Editing an antibody against a Zf-HC2 domain-containing protein

The target is a Zf-HC2 domain-containing protein from a Betaproteobacteria bacterium: MKLKLTCKEAGRLISEGLDRKLSLPQRIALRLHLTICDACTRINAQFRFLRRAALRYPGPERDGGES

The starting antibody Fv, with heavy (H:) and light (L:) chains each numbered sequentially, is: VH: EVQLVESGGGLVQPGGSLRLSCAASGYISDDQSIHWVRQAPGKGLEWIGGIDIEYGSTIFSPKFKGRFTISADTSKNTAYLQMNSLRAEDTAVYYCARLDFTKGFDYWGQGTLVTVSS VL: DIQMTQSPSSLSASVGDRVTITCRASSSQSKVPVHWYQQKPGKAPKLLIYSTSNLQSGVPSRFSGSRSGTDFTLTISSLQPEDFATYYCQQISYSNLLVTFGQGTKVEIK

This is the structural model for those sequences.
Amino acid sequence: MKLKLTCKEAGRLISEGLDRKLSLPQRIALRLHLTICDACTRINAQFRFLRRAALRYPGPERDGGES
Amino acid sequence: EVQLVESGGGLVQPGGSLRLSCAASGYISDDQSIHWVRQAPGKGLEWIGGIDIEYGSTIFSPKFKGRFTISADTSKNTAYLQMNSLRAEDTAVYYCARLDFTKGFDYWGQGTLVTVSS
Amino acid sequence: DIQMTQSPSSLSASVGDRVTITCRASSSQSKVPVHWYQQKPGKAPKLLIYSTSNLQSGVPSRFSGSRSGTDFTLTISSLQPEDFATYYCQQISYSNLLVTFGQGTKVEIK
Repeated sequence: MKLKLTCKEAGRLISEGLDRKLSLPQRIALRLHLTICDACTRINAQFRFLRRAALRYPGPERDGGES
Repeated sequence: EVQLVESGGGLVQPGGSLRLSCAASGYISDDQSIHWVRQAPGKGLEWIGGIDIEYGSTIFSPKFKGRFTISADTSKNTAYLQMNSLRAEDTAVYYCARLDFTKGFDYWGQGTLVTVSS
Repeated sequence: DIQMTQSPSSLSASVGDRVTITCRASSSQSKVPVHWYQQKPGKAPKLLIYSTSNLQSGVPSRFSGSRSGTDFTLTISSLQPEDFATYYCQQISYSNLLVTFGQGTKVEIK
């Protein structure tokens, strides 16, 4: 994996991290990217919010998450 | 509240091996990991590597990979630094420290002295 | 390995002086946060400033941190007797994930 992440690569790591533990290097690389990139920080928060909501209410459509 | 306590330092001859322990008390989150940092007498701080105690995933400085290994015992909330083929330049105080991805190294142990001398 | 250039390596100052210590990052690292530590002889380092400008709990407000371009600065607005120590900056290299420290600045009484 490239150490300096693109936003596409960061998005993939965010998605993977919802379902399984990323390696320590992957977590450090992602966190560094998030300190630099506000858009990916917002995307990370949205994915985590939606994941928690889907686990409790896998039901009808809702308006978008916080951001 | 987190506390880190190193142990296992001492005098060792060149070519020898030594294992240091870092016992952590308190919670270590996904945004945190346990790292080893050393300081030779009169010198600055030098990072060795780190570990996620719960899952065993490591990160290493290339300088130390091969001679040093990092492991953990999750049940004891303890990280280990195994040092092999020790040389005089490995003489240092060895600290363990918690790396918080936002705050940096926010908790440090007291350090344990390793002296490599014939 | 030291990747951050910290200056000066030592300085002498009097109680009450304004003290400024600088760490320079590479241009690719200018947006990566820098943390600052204080170390007294025989003791472990202690976190002072995290993420460039945030004061750690329990640290006196005379300590501050800032960034201008690639230059990260620790400032002590009015030096106190307990501030005579060695100071280190620290950053994680985004390109290779190395944790790097500056070489240290020893602040001595004049």

All structures and binding effects here are model predictions, and experiments might show otherwise.

The first variant changes H:glutamine 32 to glutamate in CDR-H1 and L:tyrosine 94 to serine in CDR-L3. It is predicted to bind about as tightly as the starting design, which remains the working design. Neither residue at H:32 holds a steady contact. L:Tyr94 lies against target Lys4, Leu32, His33 and Ile36 and hydrogen-bonds to His33 and the Leu5 backbone, whereas serine keeps only Leu32. The contacts do not explain why this costs so little.

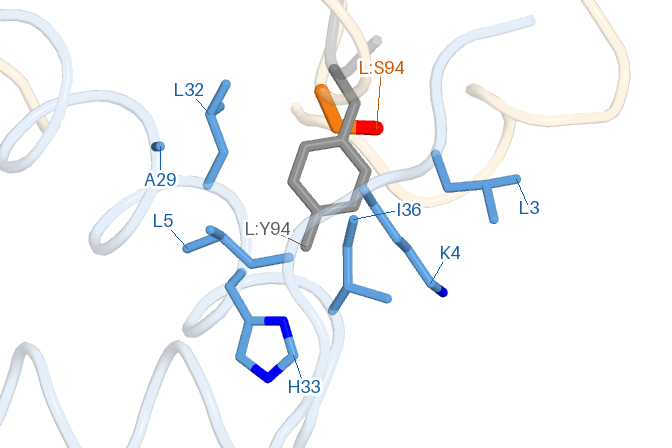
L:tyrosine 94 to serine near target Lys4, Leu32, His33 and Ile36, with the old side chain gray, the new one orange and target residues blue. In every panel, a dashed line is a polar contact in that particular model; only those that persist from model to model count as bonds in the text.

If you change H:serine 57 to leucine in CDR-H2 and L:isoleucine 92 to leucine in CDR-L3, predicted binding falls sharply. H:Ser57 nestles against target Ser23 and Leu24, hydrogen-bonding to the Leu24 backbone, while L:Ile92 meets Ile28 and Leu32. The variant has no reliable pose, but a leucine at H:57 cannot supply the hydroxyl and may crowd the site.

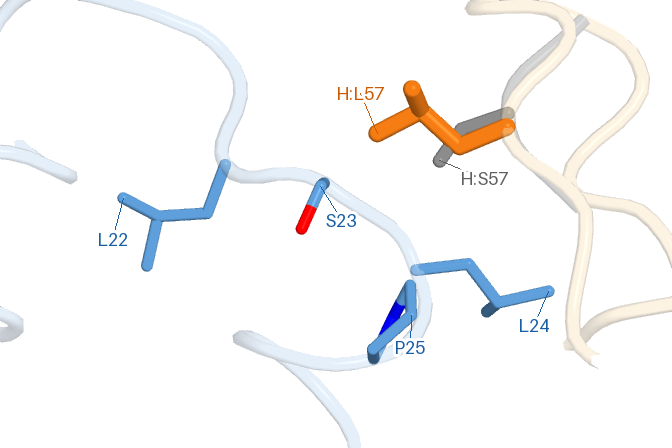
H:serine 57 to leucine, overlaid on the earlier pose beside target Ser23 and Leu24.

With L:tyrosine 94 to methionine and L:leucine 97 to aspartate, both in CDR-L3, the binder is expected to bind more tightly. Methionine gives up the tyrosine's hydrogen bonds but keeps target Lys4, Leu32 and Ile36 and adds Leu3. Aspartate trades nonpolar contacts with Leu3, Pro25 and Ala29 for contact with Lys2 and a hydrogen bond to the Leu3 backbone. An acid plausibly suits this lysine-rich terminus. Both edits enter the working design.

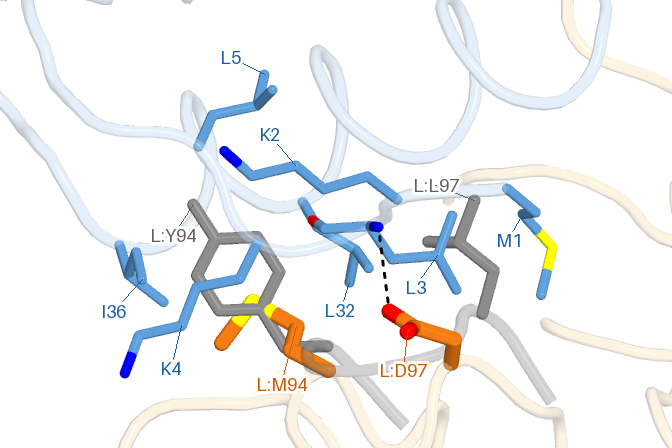
L:tyrosine 94 to methionine and L:leucine 97 to aspartate, with target Lys2, Leu3, Lys4, Leu32 and Ile36.

The variant carrying H:threonine 102 to glutamine in CDR-H3 and L:proline 33 to serine in CDR-L1 is predicted to bind far less tightly than the working design. Position H:102 makes no lasting contact either way. Serine loses the proline's contact with target Thr35, and both L:Met94 and L:Asp97 release Leu3, suggesting a shift that spreads beyond the edits.

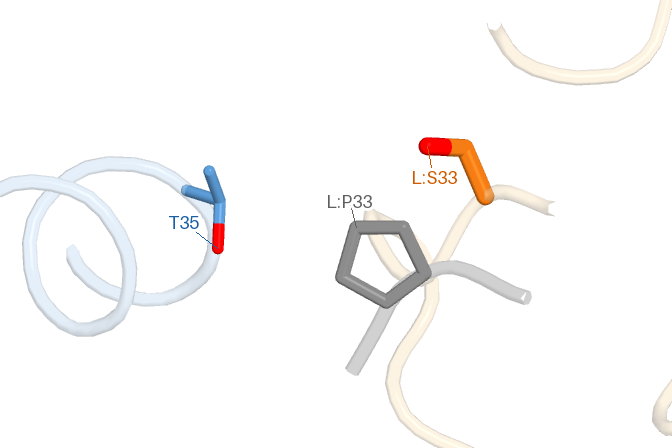
L:proline 33 to serine beside target Thr35.

Change H:serine 33 to tyrosine in CDR-H1, H:tyrosine 55 to asparagine in CDR-H2 and L:aspartate 97 to glutamate, and computed binding drops steeply. The new tyrosine keeps target Leu24 and adds a hydrogen bond to Arg27. However, asparagine only grazes Lys21, where the old ring rested, and glutamate lets go of Lys2 and Leu3. H:Asp30 also loses its salt bridge to Lys21 and its backbone hydrogen bond to Arg27.

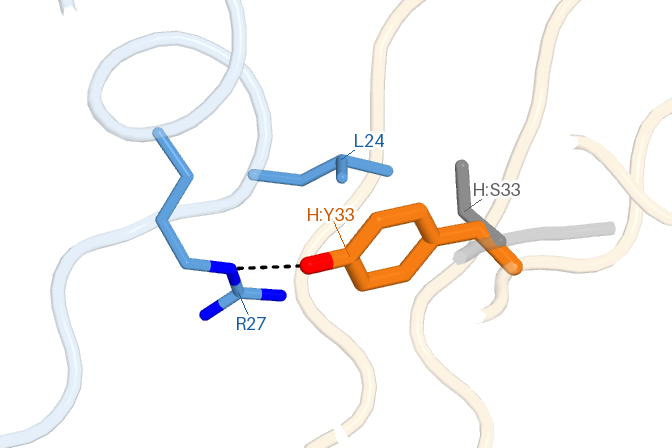
H:serine 33 to tyrosine with target Leu24 and Arg27.

With H:tyrosine 55 to phenylalanine, H:serine 57 to proline and L:proline 33 to glycine, the binder is expected to bind much less tightly. No dependable pose shows what becomes of the contacts with target Lys21, Leu24 and Thr35. Proline has neither hydroxyl nor backbone NH, and glycine loosens a loop, so either could contribute.

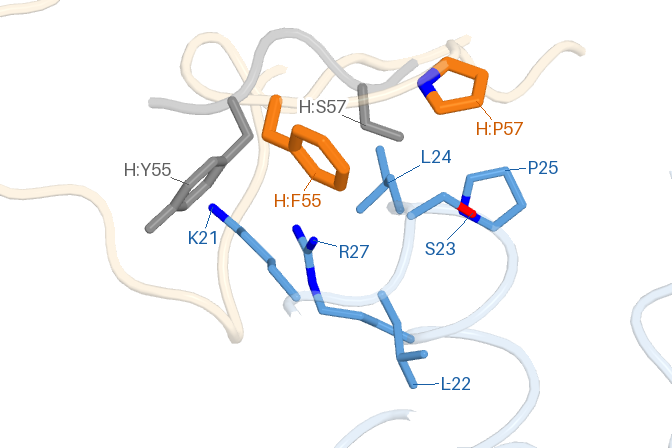
H:tyrosine 55 to phenylalanine and H:serine 57 to proline, near target Lys21, Ser23 and Leu24.

The next variant combines H:serine 57 to methionine, L:lysine 31 to isoleucine in CDR-L1 and L:methionine 94 to phenylalanine. Its modelled complex is far weaker. Both original light-chain residues touch target Ile36, but the replacements cannot be placed with confidence. Losing H:Ser57 is again a suspect, though never isolated.

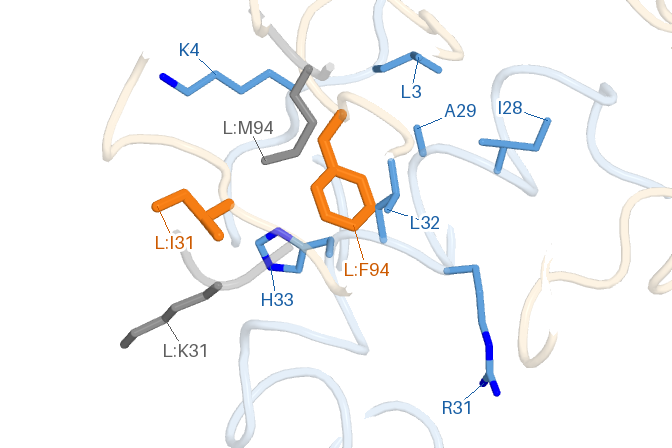
L:methionine 94 to phenylalanine and L:lysine 31 to isoleucine, overlaid on the earlier pose near target Leu3, Lys4 and Leu32.

If you change H:phenylalanine 101 to isoleucine in CDR-H3 and L:lysine 31 to aspartate, predicted binding goes down substantially. The ring spans target Leu24, Arg27, Ile28 and Arg31, while the smaller isoleucine reaches only Ile28 and Arg31. Aspartate scarcely reaches Ile36, and L:Asp97 loses its hydrogen bond to Leu3. Both replacements may be too short to cover the helical surface.

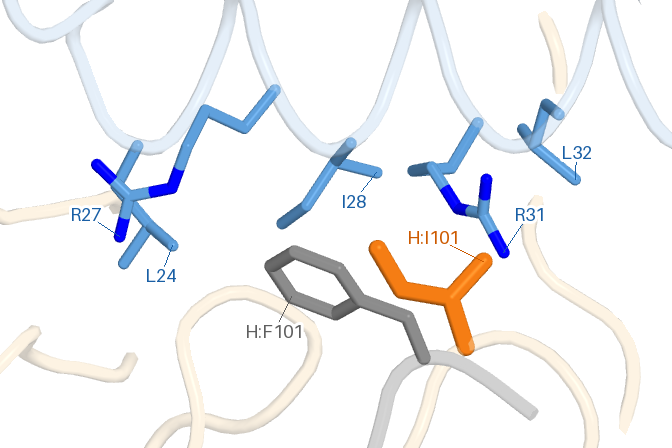
H:phenylalanine 101 to isoleucine with target Leu24, Arg27, Ile28 and Arg31.

With L:proline 33 to alanine and L:aspartate 97 to glutamate, the binder is expected to bind far less tightly. Alanine loses target Thr35, and glutamate again fails to hold Lys2 or Leu3. Since the charge is unchanged, side-chain length probably matters at L:97.

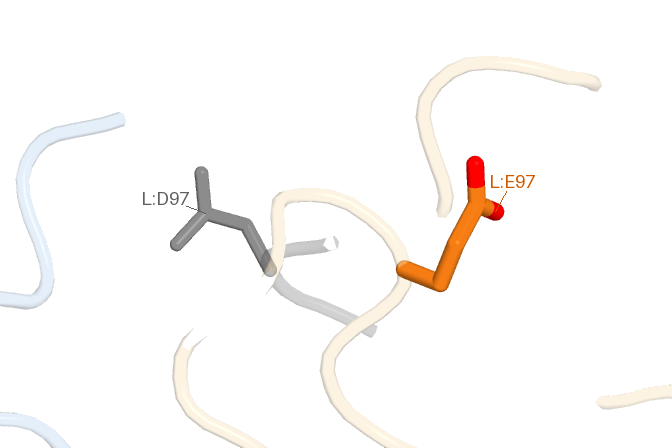
L:aspartate 97 to glutamate, with the old binder overlaid on the new pose and no target residue near enough to draw.

The variant with H:tyrosine 55 to glutamine and L:proline 33 to glutamine is predicted to bind about as tightly as the working design. H:Gln55 stays against target Lys21 and adds hydrogen bonds to Arg27 and the backbones of Lys21 and Leu22. These may offset the loss of Thr35 at L:33, a contact that is evidently not indispensable. Neither edit is kept.

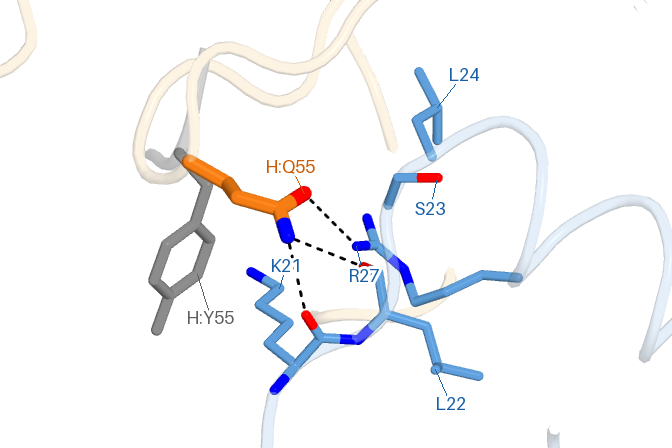
H:tyrosine 55 to glutamine with target Lys21, Leu22 and Arg27.

Change H:isoleucine 51 to serine and H:isoleucine 59 to leucine in CDR-H2, along with L:leucine 98 to threonine in CDR-L3, and computed binding stays roughly put. Positions H:51 and L:98 only brush the target before and after. H:Leu59 keeps target Met1 and Pro25 but exchanges Leu24 and Ile28 for Leu3, apparently an even hydrophobic trade. The working design is unchanged.

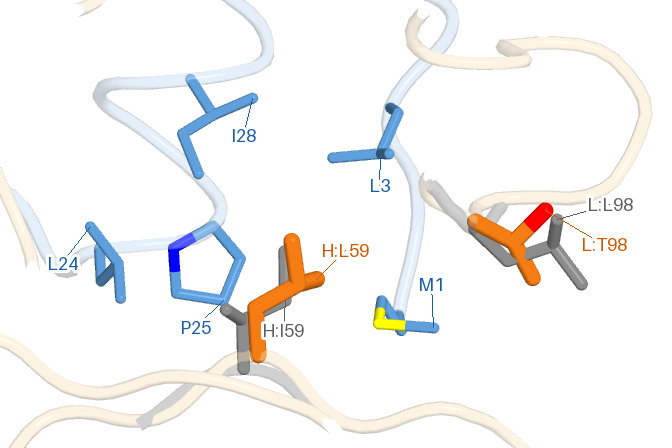
H:isoleucine 59 to leucine and L:leucine 98 to threonine, with target Met1, Leu3, Leu24, Pro25 and Ile28.

With H:threonine 58 to leucine in CDR-H2 and L:methionine 94 to serine, the binder is expected to bind much less tightly. Position H:58 remains marginal, while serine keeps target Lys4 but abandons Leu3, Leu32 and Ile36. L:Lys31 and L:Ile92 also lose helix contacts. Serine was tolerated in the first variant, so its cost may depend on its neighbors, or H:Leu58 may be responsible.

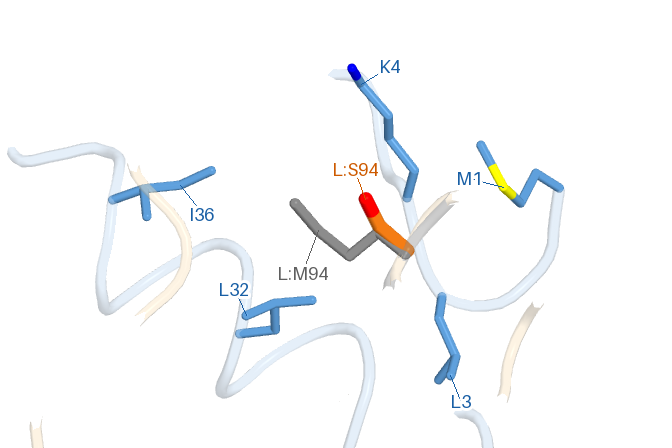
L:methionine 94 to serine with target Leu3, Lys4, Leu32 and Ile36.

The variant with H:glycine 50 to tryptophan in CDR-H2, H:isoleucine 51 to tyrosine and L:leucine 98 to phenylalanine is predicted to form a far weaker complex. The original residues only skim target Leu24 or Leu3, and the variant finds no convincing pose. A faint contact need not mean spare room, and these rings may overfill the space.

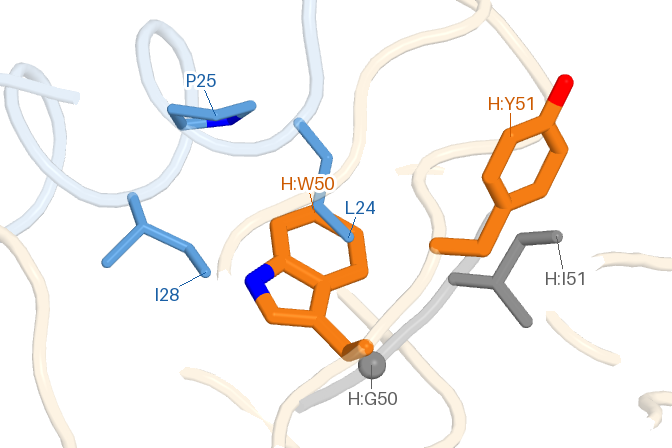
H:glycine 50 to tryptophan and H:isoleucine 51 to tyrosine, overlaid on the earlier pose near target Leu24, Pro25 and Ile28.

If you change H:serine 33 to proline and, in CDR-L1, L:valine 32 to proline, predicted binding falls sharply. H:Pro33 still meets target Leu24, and L:32 remains peripheral. H:Phe101 slides from Leu24, Arg27 and Ile28 toward Leu32. The prolines may distort their loops, but the contacts alone do not settle the cause.

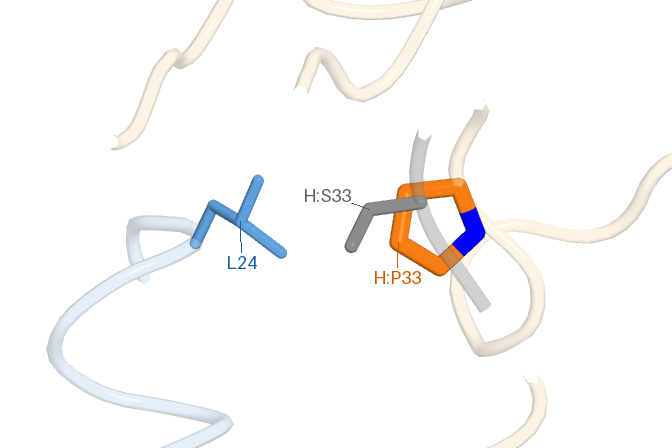
H:serine 33 to proline beside target Leu24.

With H:tyrosine 55 to phenylalanine, H:isoleucine 59 to methionine and, in CDR-L3, L:valine 99 to isoleucine, the binder is expected to bind more tightly. Phenylalanine keeps target Lys21 without needing a hydroxyl. Methionine retains Leu24, Pro25 and Ile28 while releasing Met1, and L:99 has no steady contact either way. L:Ile92 picks up Ile28, and H:Phe101 slides as in the preceding variant, so that movement alone explains neither outcome. A better nonpolar fit is plausible, and all three edits enter the working design.

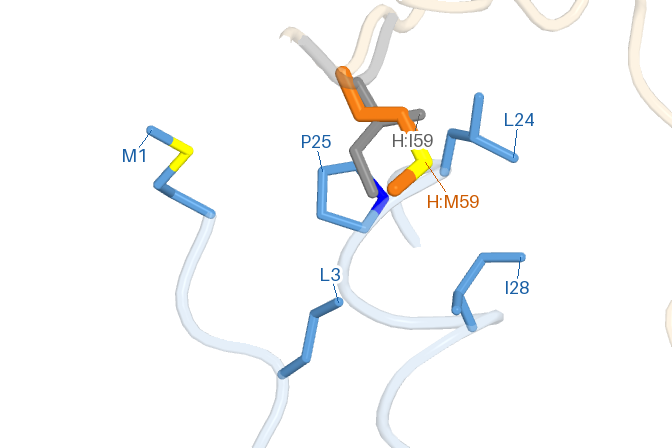
H:isoleucine 59 to methionine with target Leu24, Pro25 and Ile28.

The variant with H:serine 57 to glycine, H:methionine 59 to isoleucine and L:aspartate 97 to leucine is predicted to bind less tightly. Isoleucine touches the same target residues as methionine. Glycine loses the bond to the Leu24 backbone, and leucine exchanges Lys2 and the Leu3 backbone bond for Pro25 and Ala29. The lost hydrogen bonds are the likeliest cost, and the edits are dropped.

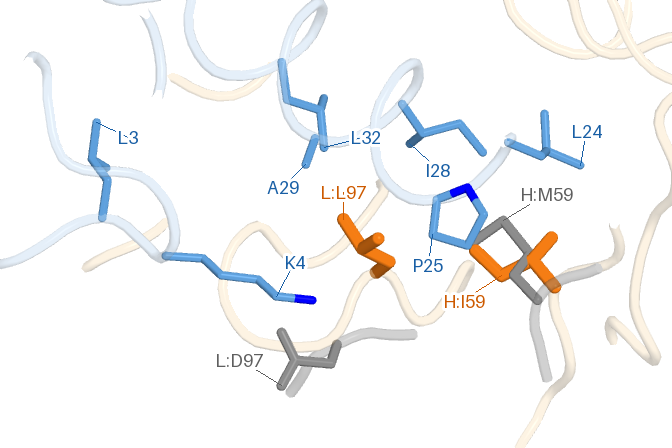
H:methionine 59 to isoleucine and L:aspartate 97 to leucine, with target Leu3, Leu24, Pro25, Ile28 and Ala29.

The best design overall carries H:Phe55, H:Met59, L:Met94, L:Asp97 and L:Ile99. It is predicted to bind more tightly than the start, with moderate confidence in its interface: VH: EVQLVESGGGLVQPGGSLRLSCAASGYISDDQSIHWVRQAPGKGLEWIGGIDIEFGSTMFSPKFKGRFTISADTSKNTAYLQMNSLRAEDTAVYYCARLDFTKGFDYWGQGTLVTVSS VL: DIQMTQSPSSLSASVGDRVTITCRASSSQSKVPVHWYQQKPGKAPKLLIYSTSNLQSGVPSRFSGSRSGTDFTLTISSLQPEDFATYYCQQISMSNDLITFGQGTKVEIK

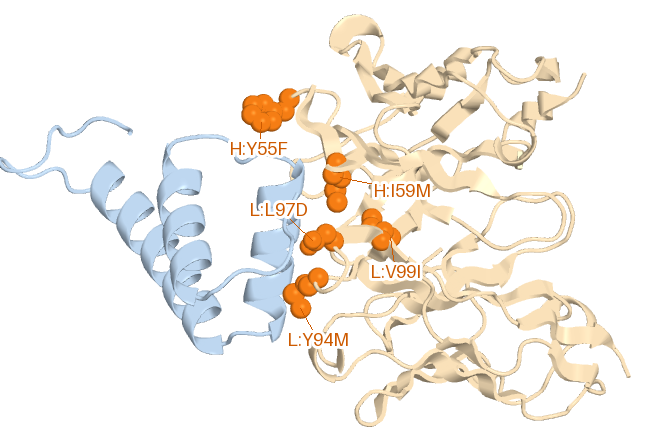
The whole final complex, with the target pale blue, the binder pale orange and side chains that differ from the start as orange spheres.

For this target, the predictions favor nonpolar cover over the helical surface: methionine at H:59 on Leu24, Pro25 and Ile28, isoleucine at L:92 on Ile28 and Leu32, phenylalanine at H:101 on Arg31 and Leu32, and methionine at L:94 linking Leu32 and Ile36 to Leu3 and Lys4. Acids answer the target's positive charges, with H:Asp30, H:Asp31 and H:Asp52 pairing with Lys21, Arg27 and Arg31. Position H:55 needs enough reach to meet Lys21, as phenylalanine, tyrosine and glutamine have. Short polar residues suit the exposed target backbone, with H:Ser57 at Leu24 and L:Asp97 at Leu3.

The predictions disfavor replacing H:Ser57 or H:Ser33, lengthening L:Asp97, shrinking H:Phe101 or L:Pro33, and crowding H:50 and H:51 with rings. Because every variant combines edits, these preferences remain inferences about individual positions.